# A nanobody against a bacterial RusA endonuclease

The surface this nanobody covers is the exposed side of a helix, together with the end of a second helix and the loops around them. It mixes charged, polar and aromatic side chains. The target is a bacterial RusA family crossover junction endodeoxyribonuclease. All structures and binding effects described here come from computation, and none from experiment.

Target sequence: MSKQIKLIIPMRVFPKPRPRQGKYGNFYTPRDEREDNLEGYFWQFCTENKLKLIDYCINLQCKFYVKGKAGMDLDNAAKSIWDCGKGILWKNDNQIKKSSEEFIEYSEKDKIEIIIKEIADAKNKIR

Starting nanobody (VHH): DVQLVESGGGLVQPGGSLRLSCAASESISSMRFMAWYRQGPGEQRELVAVIFNDGTTFYADSVKGRFTISRDNAKNMVYLLMSNLRPEDTAVYYCNRGKNGPWGQGTQVTVSS

The predicted pose of the binder on its target:
């Protein structure tokens, strides 16, 4: 039985780091301290709240509070949340059936607000 | 670019203890957290324990109370002390600073009579 899950993370959202081509033509994504920090906050939240990996369909709602202007595309910021949340908060991104994201610019502090709500499987159901 | 090398695995009887070591090629004092993961036969890799740069630790429920993660910044080492081992703890153990590779070879822990 799951309730609405709310996370408040005291950090500035960031755009998904881009893959880079290595010297030998292979592609890799360099480690990014911001991804490590965000994953750490997610893990800390799950451990402190004894949350199991979510395996049901979800509505993922994000608000990105930033000082000044965001300076990045909204979809790239959201991608960081999706990639860092996979394997820590939810099992696979295909569980995300609804999503919403927005910047809240000129905020007093940088923070990331995430609300995860359970969704009944709408594929085969009358609401 | 950081190289992480796991060691200290082996064969141990149920109820026994092992200490795993993770040697880093660069300073770990600037890393927000270090973690141990494990992968059993036919299973997905799972998180076991986390230690943050402020000393805060978190453990998977399956190992809580039996395993202790620690770090020695001066030696660039992360440790996992495993006590009261069970056959279900059998796995290859990996250390990393995030869930996205690259992964090392790991160190095999086998708990068997």
């Amino acid at each position: 039985m799951s309730k609405q899950i709310k996370l408040i993370i005291p950090m500035r959202v960031f755009p998904k780091p881009r893959p880079r081509q290595g010297k030998y033509g292979n592609f890799y994504t360099p480690r990014d301290e911001r991804e490590d920090n965000l994953e750490g906050y997610f893990w800390q939240f799950c451990t402190e709240n004894k949350l199991k990996l979510i395996d049901y369909c979800i509505n993922l709602q994000c608000k990105f509070y930033v000082k000044g202007k965001a300076g990045m595309d909204l979809d790239n910021a959201a991608k960081s949340i999706w990639d860092c949340g996979k394997g820590i908060l939810w099992k696979n991104d295909n569980q995300i059936k609804k999503s919403s994201e927005e910047f809240i610019e000129y905020s007093e502090k940088d923070k990331i607000e995430i609300i995860i709500k359970e969704i009944a499987d709408a594929k085969n159901k009358i609401r | 670019d950081v190289q992480l090398v796991e060691s200290g695995g082996g064969l141990v009887q149920p109820g026994g203890s092992l200490r795993l070591s993770c040697a880093a090629s660069e300073s770990i004092s600037s890393m927000r957290f270090m973690a141990w993961y494990r992968q059993g036969p036919g299973e997905q890799r799972e998180l076991v324990a986390v230690i943050f740069n402020d000393g805060t630790t978190f453990y998977a429920d399956s190992v809580k109370g039996r395993f202790t993660i620690s770090r020695d910044n001066a030696k660039n080492m992360v440790y996992l002390l495993m006590s009261n081992l069970r056959p279900e703890d059998t796995a290859v153990y990996y250390c990393n600073r995030g869930k996205n590779g690259p992964w090392g070879q790991g160190t095999q822990v086998t708990v068997s009579s």

Residues are numbered sequentially along each chain, without an antibody numbering scheme. Every mutation is in the binder, and each design is built on and compared with the running best. At first that is the starting nanobody, which has no reliably modelled position on the target.

## The three CDR loops

F58I+N100I is predicted to bind worse than the start. It replaces an aromatic ring in CDR2 and a polar amide in CDR3 with branched hydrocarbon side chains. Neither design has a dependable pose, so contacts cannot explain the loss.

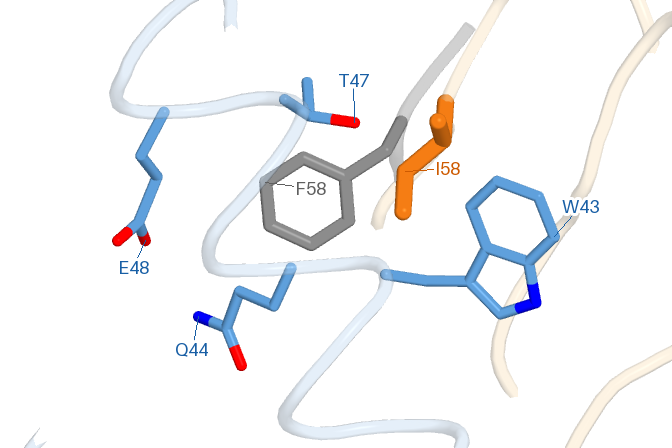
F58I near target W43, Q44, T47 and E48, with the old side chain in gray, the new one in orange and target residues in blue. These views use one predicted model apiece and draw its polar contacts as dashes; only those that persist from model to model count as bonds in the text.

With R97K+G101Q, predicted binding is also worse. Lysine keeps the positive charge in CDR3 but lacks arginine's flat guanidinium group, and glutamine restricts a backbone that glycine leaves flexible. The binder's placement is still uncertain.

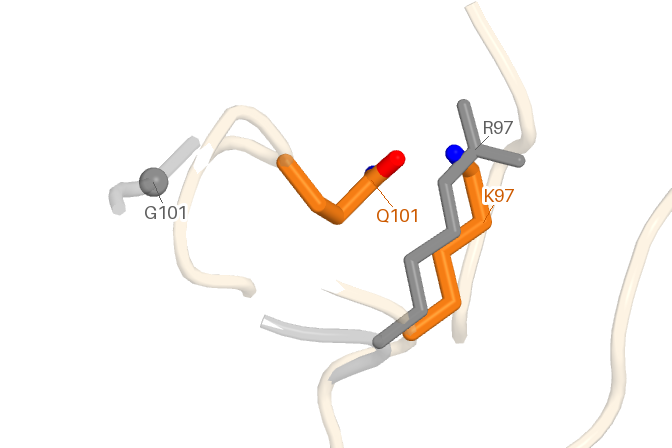
R97K+G101Q, with the old binder laid onto the new pose and no target residue close enough to draw.

R32N+F52L is predicted to bind worse as well. CDR1 loses a long, charged side chain and CDR2 trades a ring for leucine, with no trustworthy pose to show what either does.

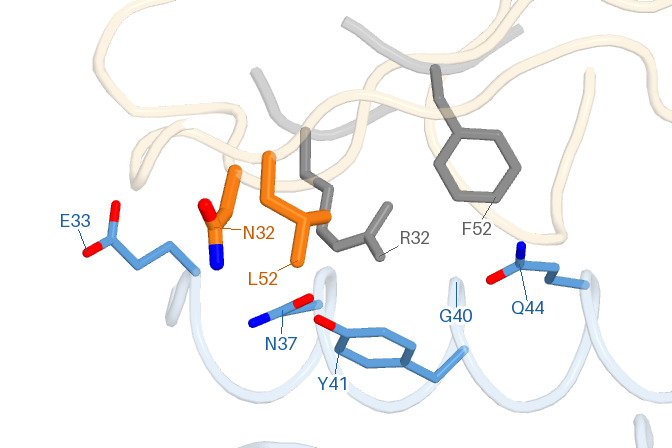
R32N+F52L beside target E33, N37, G40, Y41 and Q44.

For F58L+N100T, the prediction is again worse binding. Leucine is a different aliphatic shape at position 58, and threonine keeps position 100 small and polar. The complex remains unresolved.

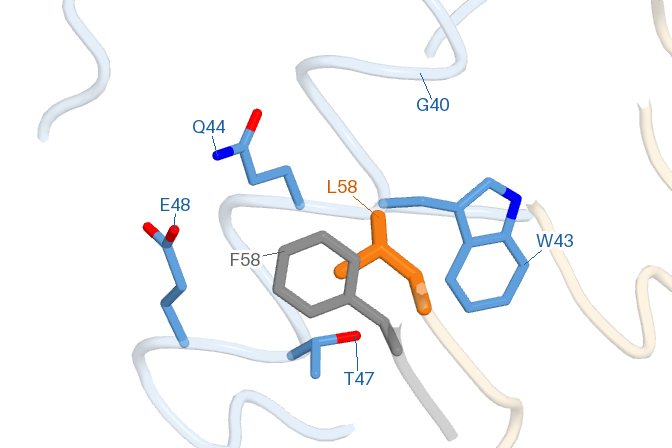
F58L with target G40, W43, Q44, T47 and E48.

F58I+R97Y is expected to bind worse than the start. It removes a ring from CDR2 and puts one in place of a charge in CDR3, without yielding a reliable interface.

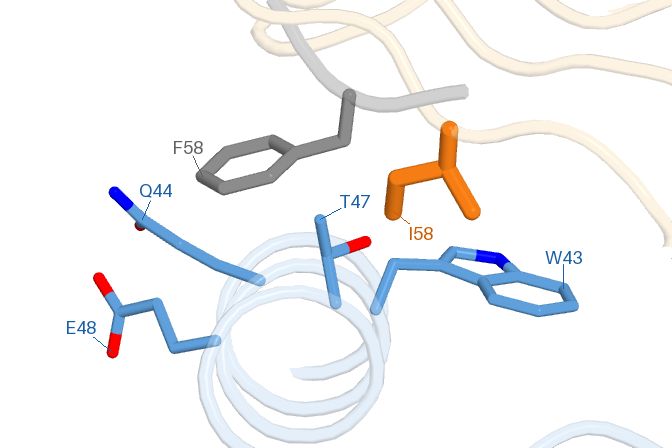
F58I alongside target W43, Q44, T47 and E48.

R32I+G98A gives worse predicted binding too. CDR1 becomes more hydrophobic and CDR3 probably stiffer, but the pose is too uncertain to assign a cause.

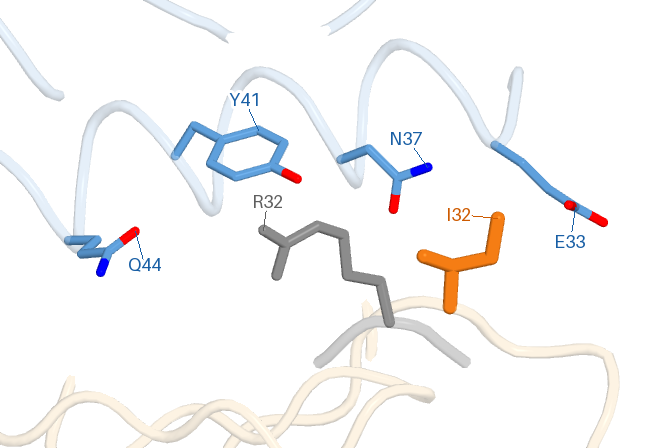
R32I near target E33, N37, Y41 and Q44.

The next design, R97Y+P102W, is predicted to bind worse. It adds bulky aromatics to CDR3 at the expense of a charge and proline's backbone constraint, and it finds no settled position.

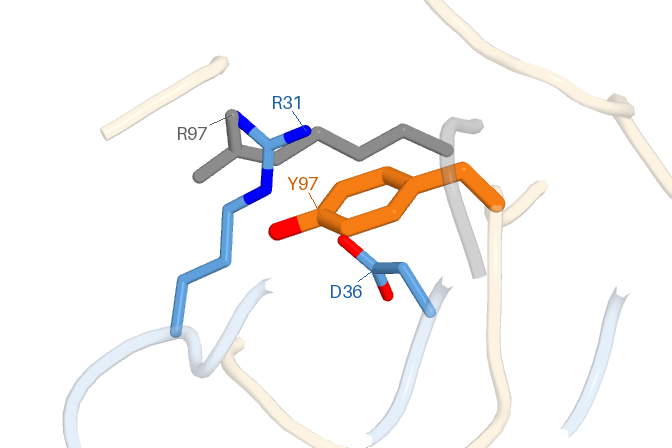
R97Y with target R31 and D36.

Predicted binding is worse for F58L+R97D, which drops the ring at position 58 and reverses the charge at 97. There are again no dependable contacts to read, and the start remains the running best.

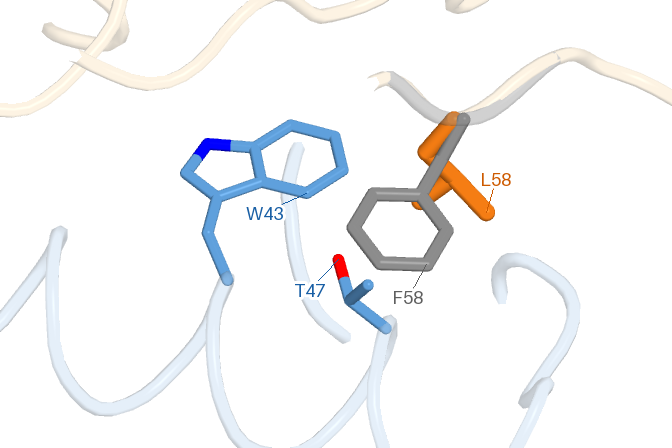
F58L near target W43 and T47, with the old binder laid onto the new pose.

## CDR2 and the helix around target W43

F52L+F58Y is predicted to bind better and becomes the running best. The binder now has a well-defined pose, in which its L52 packs against target W43 and Q44, and its Y58 against target W43 and T47. The broad indole of a tryptophan is a natural partner for both leucine and an aromatic ring.

Tyrosine keeps the ring that the isoleucine and leucine variants lack at position 58, and adds a hydroxyl suited to a partly exposed site. That may matter, but neither mutation is tested alone. F52L also appears in the R32N design, so it does not guarantee a gain.

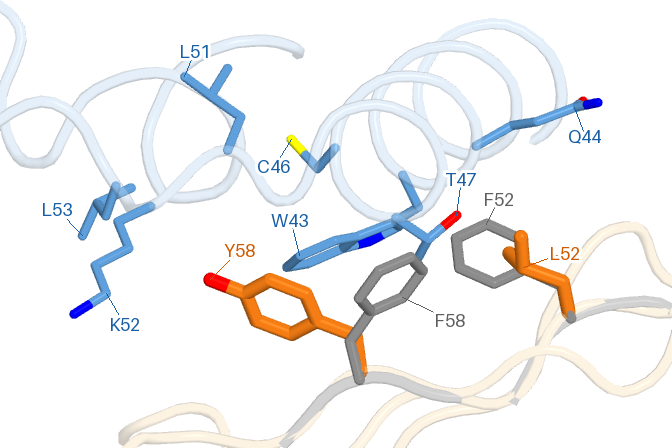
F52L+F58Y with target W43, Q44, C46, T47, L51, K52 and L53, the old binder laid onto the new pose.

T57R+P102I is predicted to bind worse than this running best. Binder position 57 only grazes target T47, whether it is threonine or arginine, and I102 loses the proline's marginal contact with target R31. The larger change is at the binder's K99, which gains a hydrogen bond to the backbone of target C84 but stops packing against target E39, C84 and I88. Losing the proline may reshape CDR3 and shift that lysine.

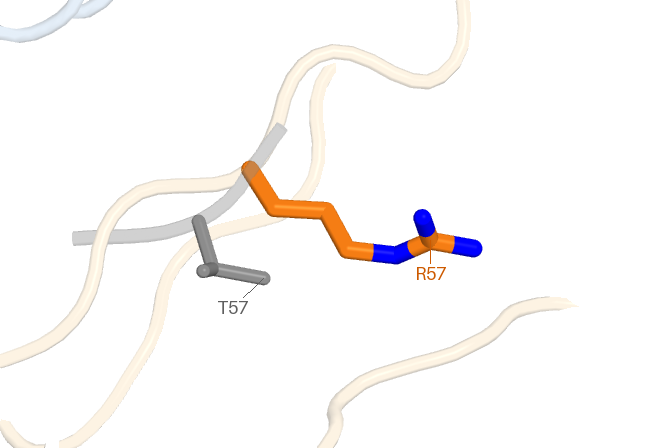
T57R, with no target residue near enough to be drawn.

## CDR1, its neighbors and the helix around target E39

R32S+F33Y is predicted to bind far better and takes over as the running best. Binder Y33 keeps the phenylalanine's packing on target E39, G40 and W43 and adds a hydrogen bond to E39. Glycine has no side chain, so target G40 leaves room for a ring to lie close to the helix, while the glutamate is a good acceptor for a hydroxyl.

Binder S32 still hydrogen bonds to target N37, but gives up the arginine's bond to target Q44 and its packing on G40 and Y41. Since only position 33 gains a contact, the tyrosine is the likelier source of the improvement, although the pair cannot be separated.

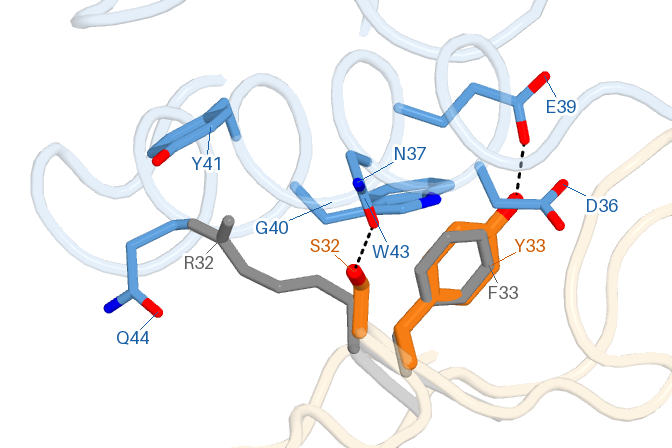
R32S+F33Y against target D36, N37, E39, G40, Y41, W43 and Q44.

With Y33F+P102L, the binder is predicted to bind far worse. Phenylalanine lacks the hydroxyl to bond with target E39, and leucine replaces a proline that only brushes target R31. The pose becomes unreliable altogether, which could reflect the missing hydrogen bond, a less constrained CDR3, or both.

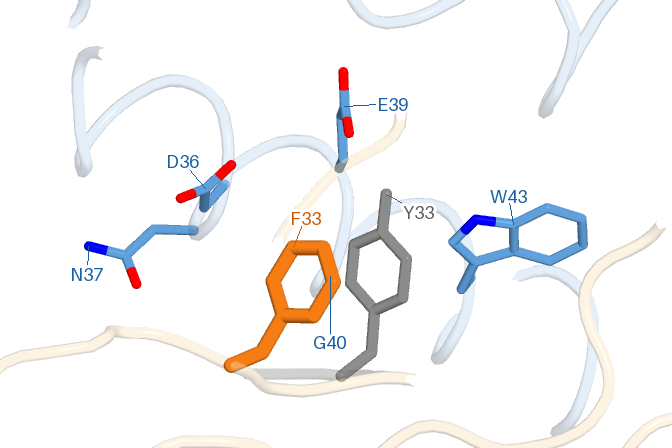
Y33F with target D36, N37, E39, G40 and W43.

S32M+Y33F is predicted to bind about as well as the running best, which stays in place. Binder F33 keeps the packing on target E39, G40 and W43 without the hydrogen bond, and M32 trades serine's bond to target N37 for packing on N37, G40 and Y41. Elsewhere, binder N100 picks up a hydrogen bond to target E39, and binder P102 packs on target R31.

The hydroxyl at position 33 is therefore dispensable in some settings. A long side chain at 32 and another donor for the glutamate may make up for it here.

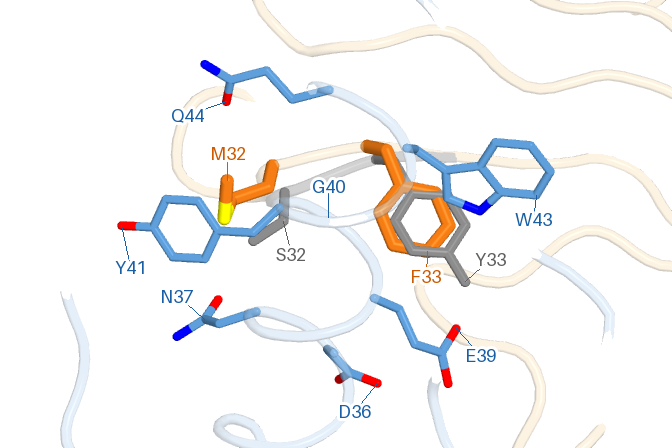
S32M+Y33F beside target D36, N37, E39, G40, Y41, W43 and Q44.

L52I+D54G leaves predicted binding essentially unchanged and is not carried forward. In neighboring CDR2, isoleucine packs on target W43 and Q44 as leucine does, while glycine loses only the aspartate's faint contact with Q44. Position 52 seems to accept either branched shape, and the side chain at 54 appears to add little.

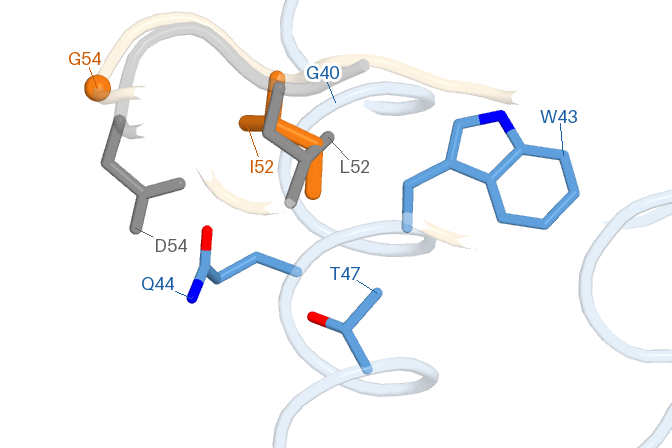
L52I+D54G near target G40, W43, Q44 and T47.

Y33E+R97G is predicted to bind far worse, and the pose is no longer dependable. In the running best, binder Y33 lies on the helix, and binder R97 forms a salt bridge with target D36 while packing on target R31 despite their like charges. The mutations remove both side chains and put a negative charge where it would face target E39. Lost packing and repulsion from an acidic surface are both plausible causes.

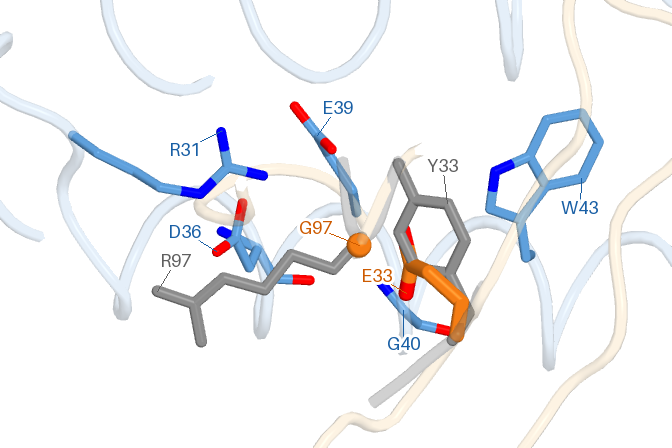
Y33E+R97G with target R31, D36, E39, G40 and W43, the variant laid onto the earlier design's pose.

## CDR3, the acidic patch and the flanking loops

S32R+N100R is predicted to bind better, making it the new running best. Binder N100 has just a backbone hydrogen bond to target R31, whereas R100 packs on target E35 and forms salt bridges with E35, E39 and D83. Arginine's reach and spread-out charge suit this cluster of acids, apparently enough to offset the nearby positive charge of target K16.

The restored binder R32 packs on target D36 and G40 and hydrogen bonds to Q44 and to N37, including its backbone. Binder Y58 gains packing on target C46, and binder K99 a bond to the backbone of target C84. In exchange, binder Y33 loses its packing on target G40, L52 its packing on target W43, and R97 its salt bridge to target D36. Either arginine, or both, could account for the net gain.

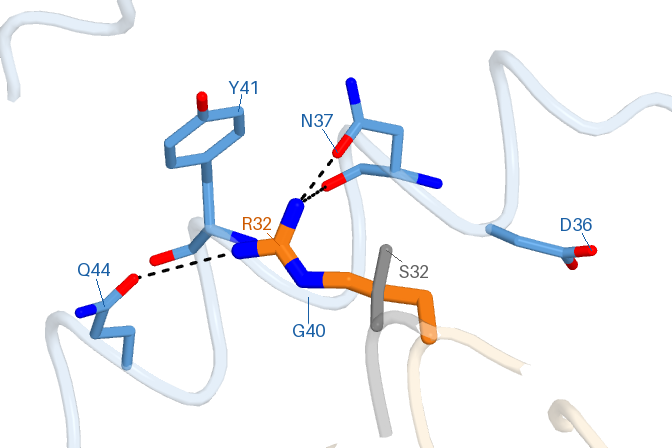
S32R with target D36, N37, G40, Y41 and Q44.

For L52Q+K99H, predicted binding is far worse. Binder K99 packs on target E39, C84 and I88 and hydrogen bonds to the backbone of D83, C84 and K86. This is the end of a helix, where free carbonyl groups typically welcome a positive charge. The shorter, mostly neutral histidine keeps the bonds to D83 and K86 and packs on C84 and K86, but loses the bond to C84 and the packing on E39 and I88.

Binder Q52 keeps the packing on target Q44 and adds W43, so the lysine looks like the costlier loss, though a polar group at 52 may also hurt. Binder Y33 regains target G40 and R97 its salt bridge to D36, while binder R32 stops packing on target D36 and Y58 on C46.

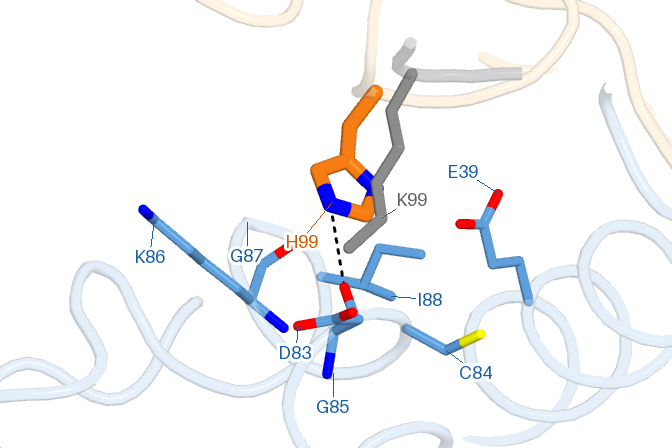
K99H among target E39, D83, C84, G85, K86, G87 and I88.

V50L+R97L is also predicted to bind far worse. Binder L50 packs on target W43 as valine does, and L97 keeps the packing on target R31 while removing a like-charge pairing, so the local contacts do not explain the drop. The losses lie elsewhere: binder R32's hydrogen bond to target N37, Y58's packing on target C46, and framework D61's salt bridge with target K52. Extra bulk at 50 or the missing charge at 97 may shift the whole binder.

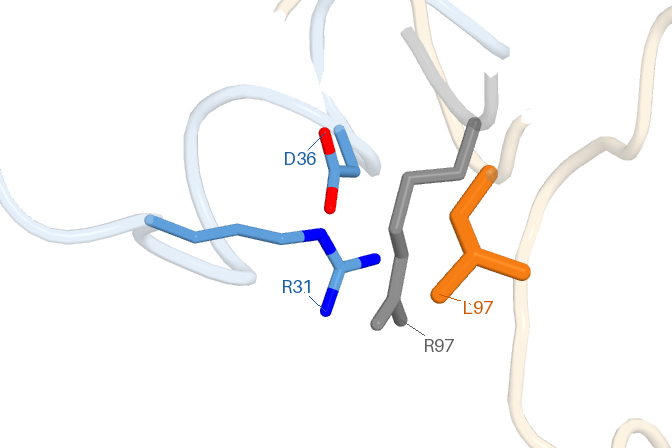
R97L beside target R31 and D36.

R97W+R100N is predicted to bind worse than the running best. Binder W97 packs on target R31 and D36, but N100 hardly reaches target E39, and the salt bridges to the acidic cluster are gone. Binder L52 regains packing on target W43, while binder R32 loses its packing on target D36 and K99 its bond to the C84 backbone. The outcome supports a role for R100, although both positions lose a positive charge together.

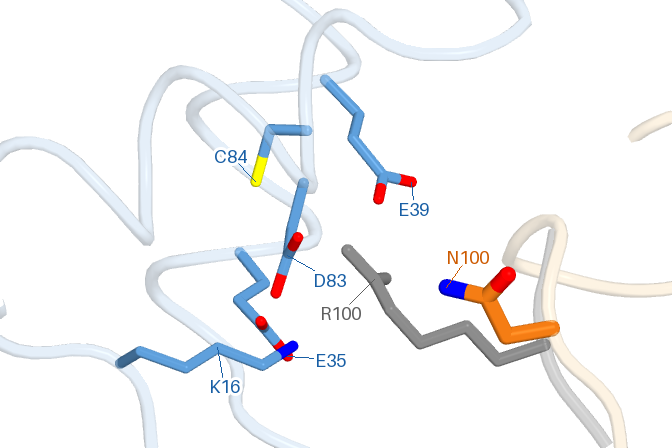
R100N with target K16, E35, E39, D83 and C84.

## The whole interface

The best design overall is the one produced by S32R+N100R. With position 32 back to its original arginine, it differs from the start by F33Y+F52L+F58Y+N100R. It has a confidently modelled interface and is predicted to bind far better than the start.

Final nanobody: DVQLVESGGGLVQPGGSLRLSCAASESISSMRYMAWYRQGPGEQRELVAVILNDGTTYYADSVKGRFTISRDNAKNMVYLLMSNLRPEDTAVYYCNRGKRGPWGQGTQVTVSS

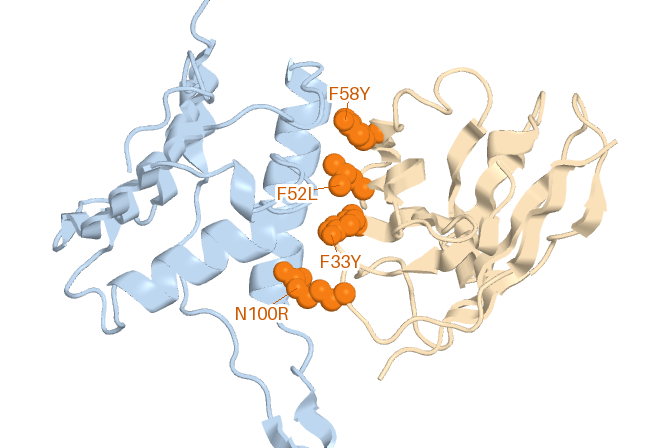
The final complex, with the target in pale blue, the binder in pale orange and the side chains that differ from the start as orange spheres.

The predictions favor a binder that surrounds target W43 with hydrophobic side chains, here framework L47 and V50, Y33 and Y58. Tyrosine suits position 33, where it also bonds to target E39, and position 58, where it packs on target C46 and bonds to the backbone of L51. Leucine or isoleucine serves at 52. Along this edge, binder T56 rests on target T47 and binder D61 pairs with target K52.

Toward the acidic patch, they favor long, positive side chains: arginine at 100 for target E35, E39 and D83, and lysine at 99 for the backbone at the end of the second helix. Position 32 is more tolerant, with arginine, serine or methionine each meeting target N37 in a well-placed design.

The changes to avoid are an acid at binder position 33, aliphatic side chains at 58, histidine at 99, extra bulk at 50, and replacement of R97 or P102. Every design carrying one of these is predicted to bind worse, even though R97 sits beside a like charge and P102 makes little contact. Each comes paired with another mutation, so these cautions rest on combinations and not on isolated effects.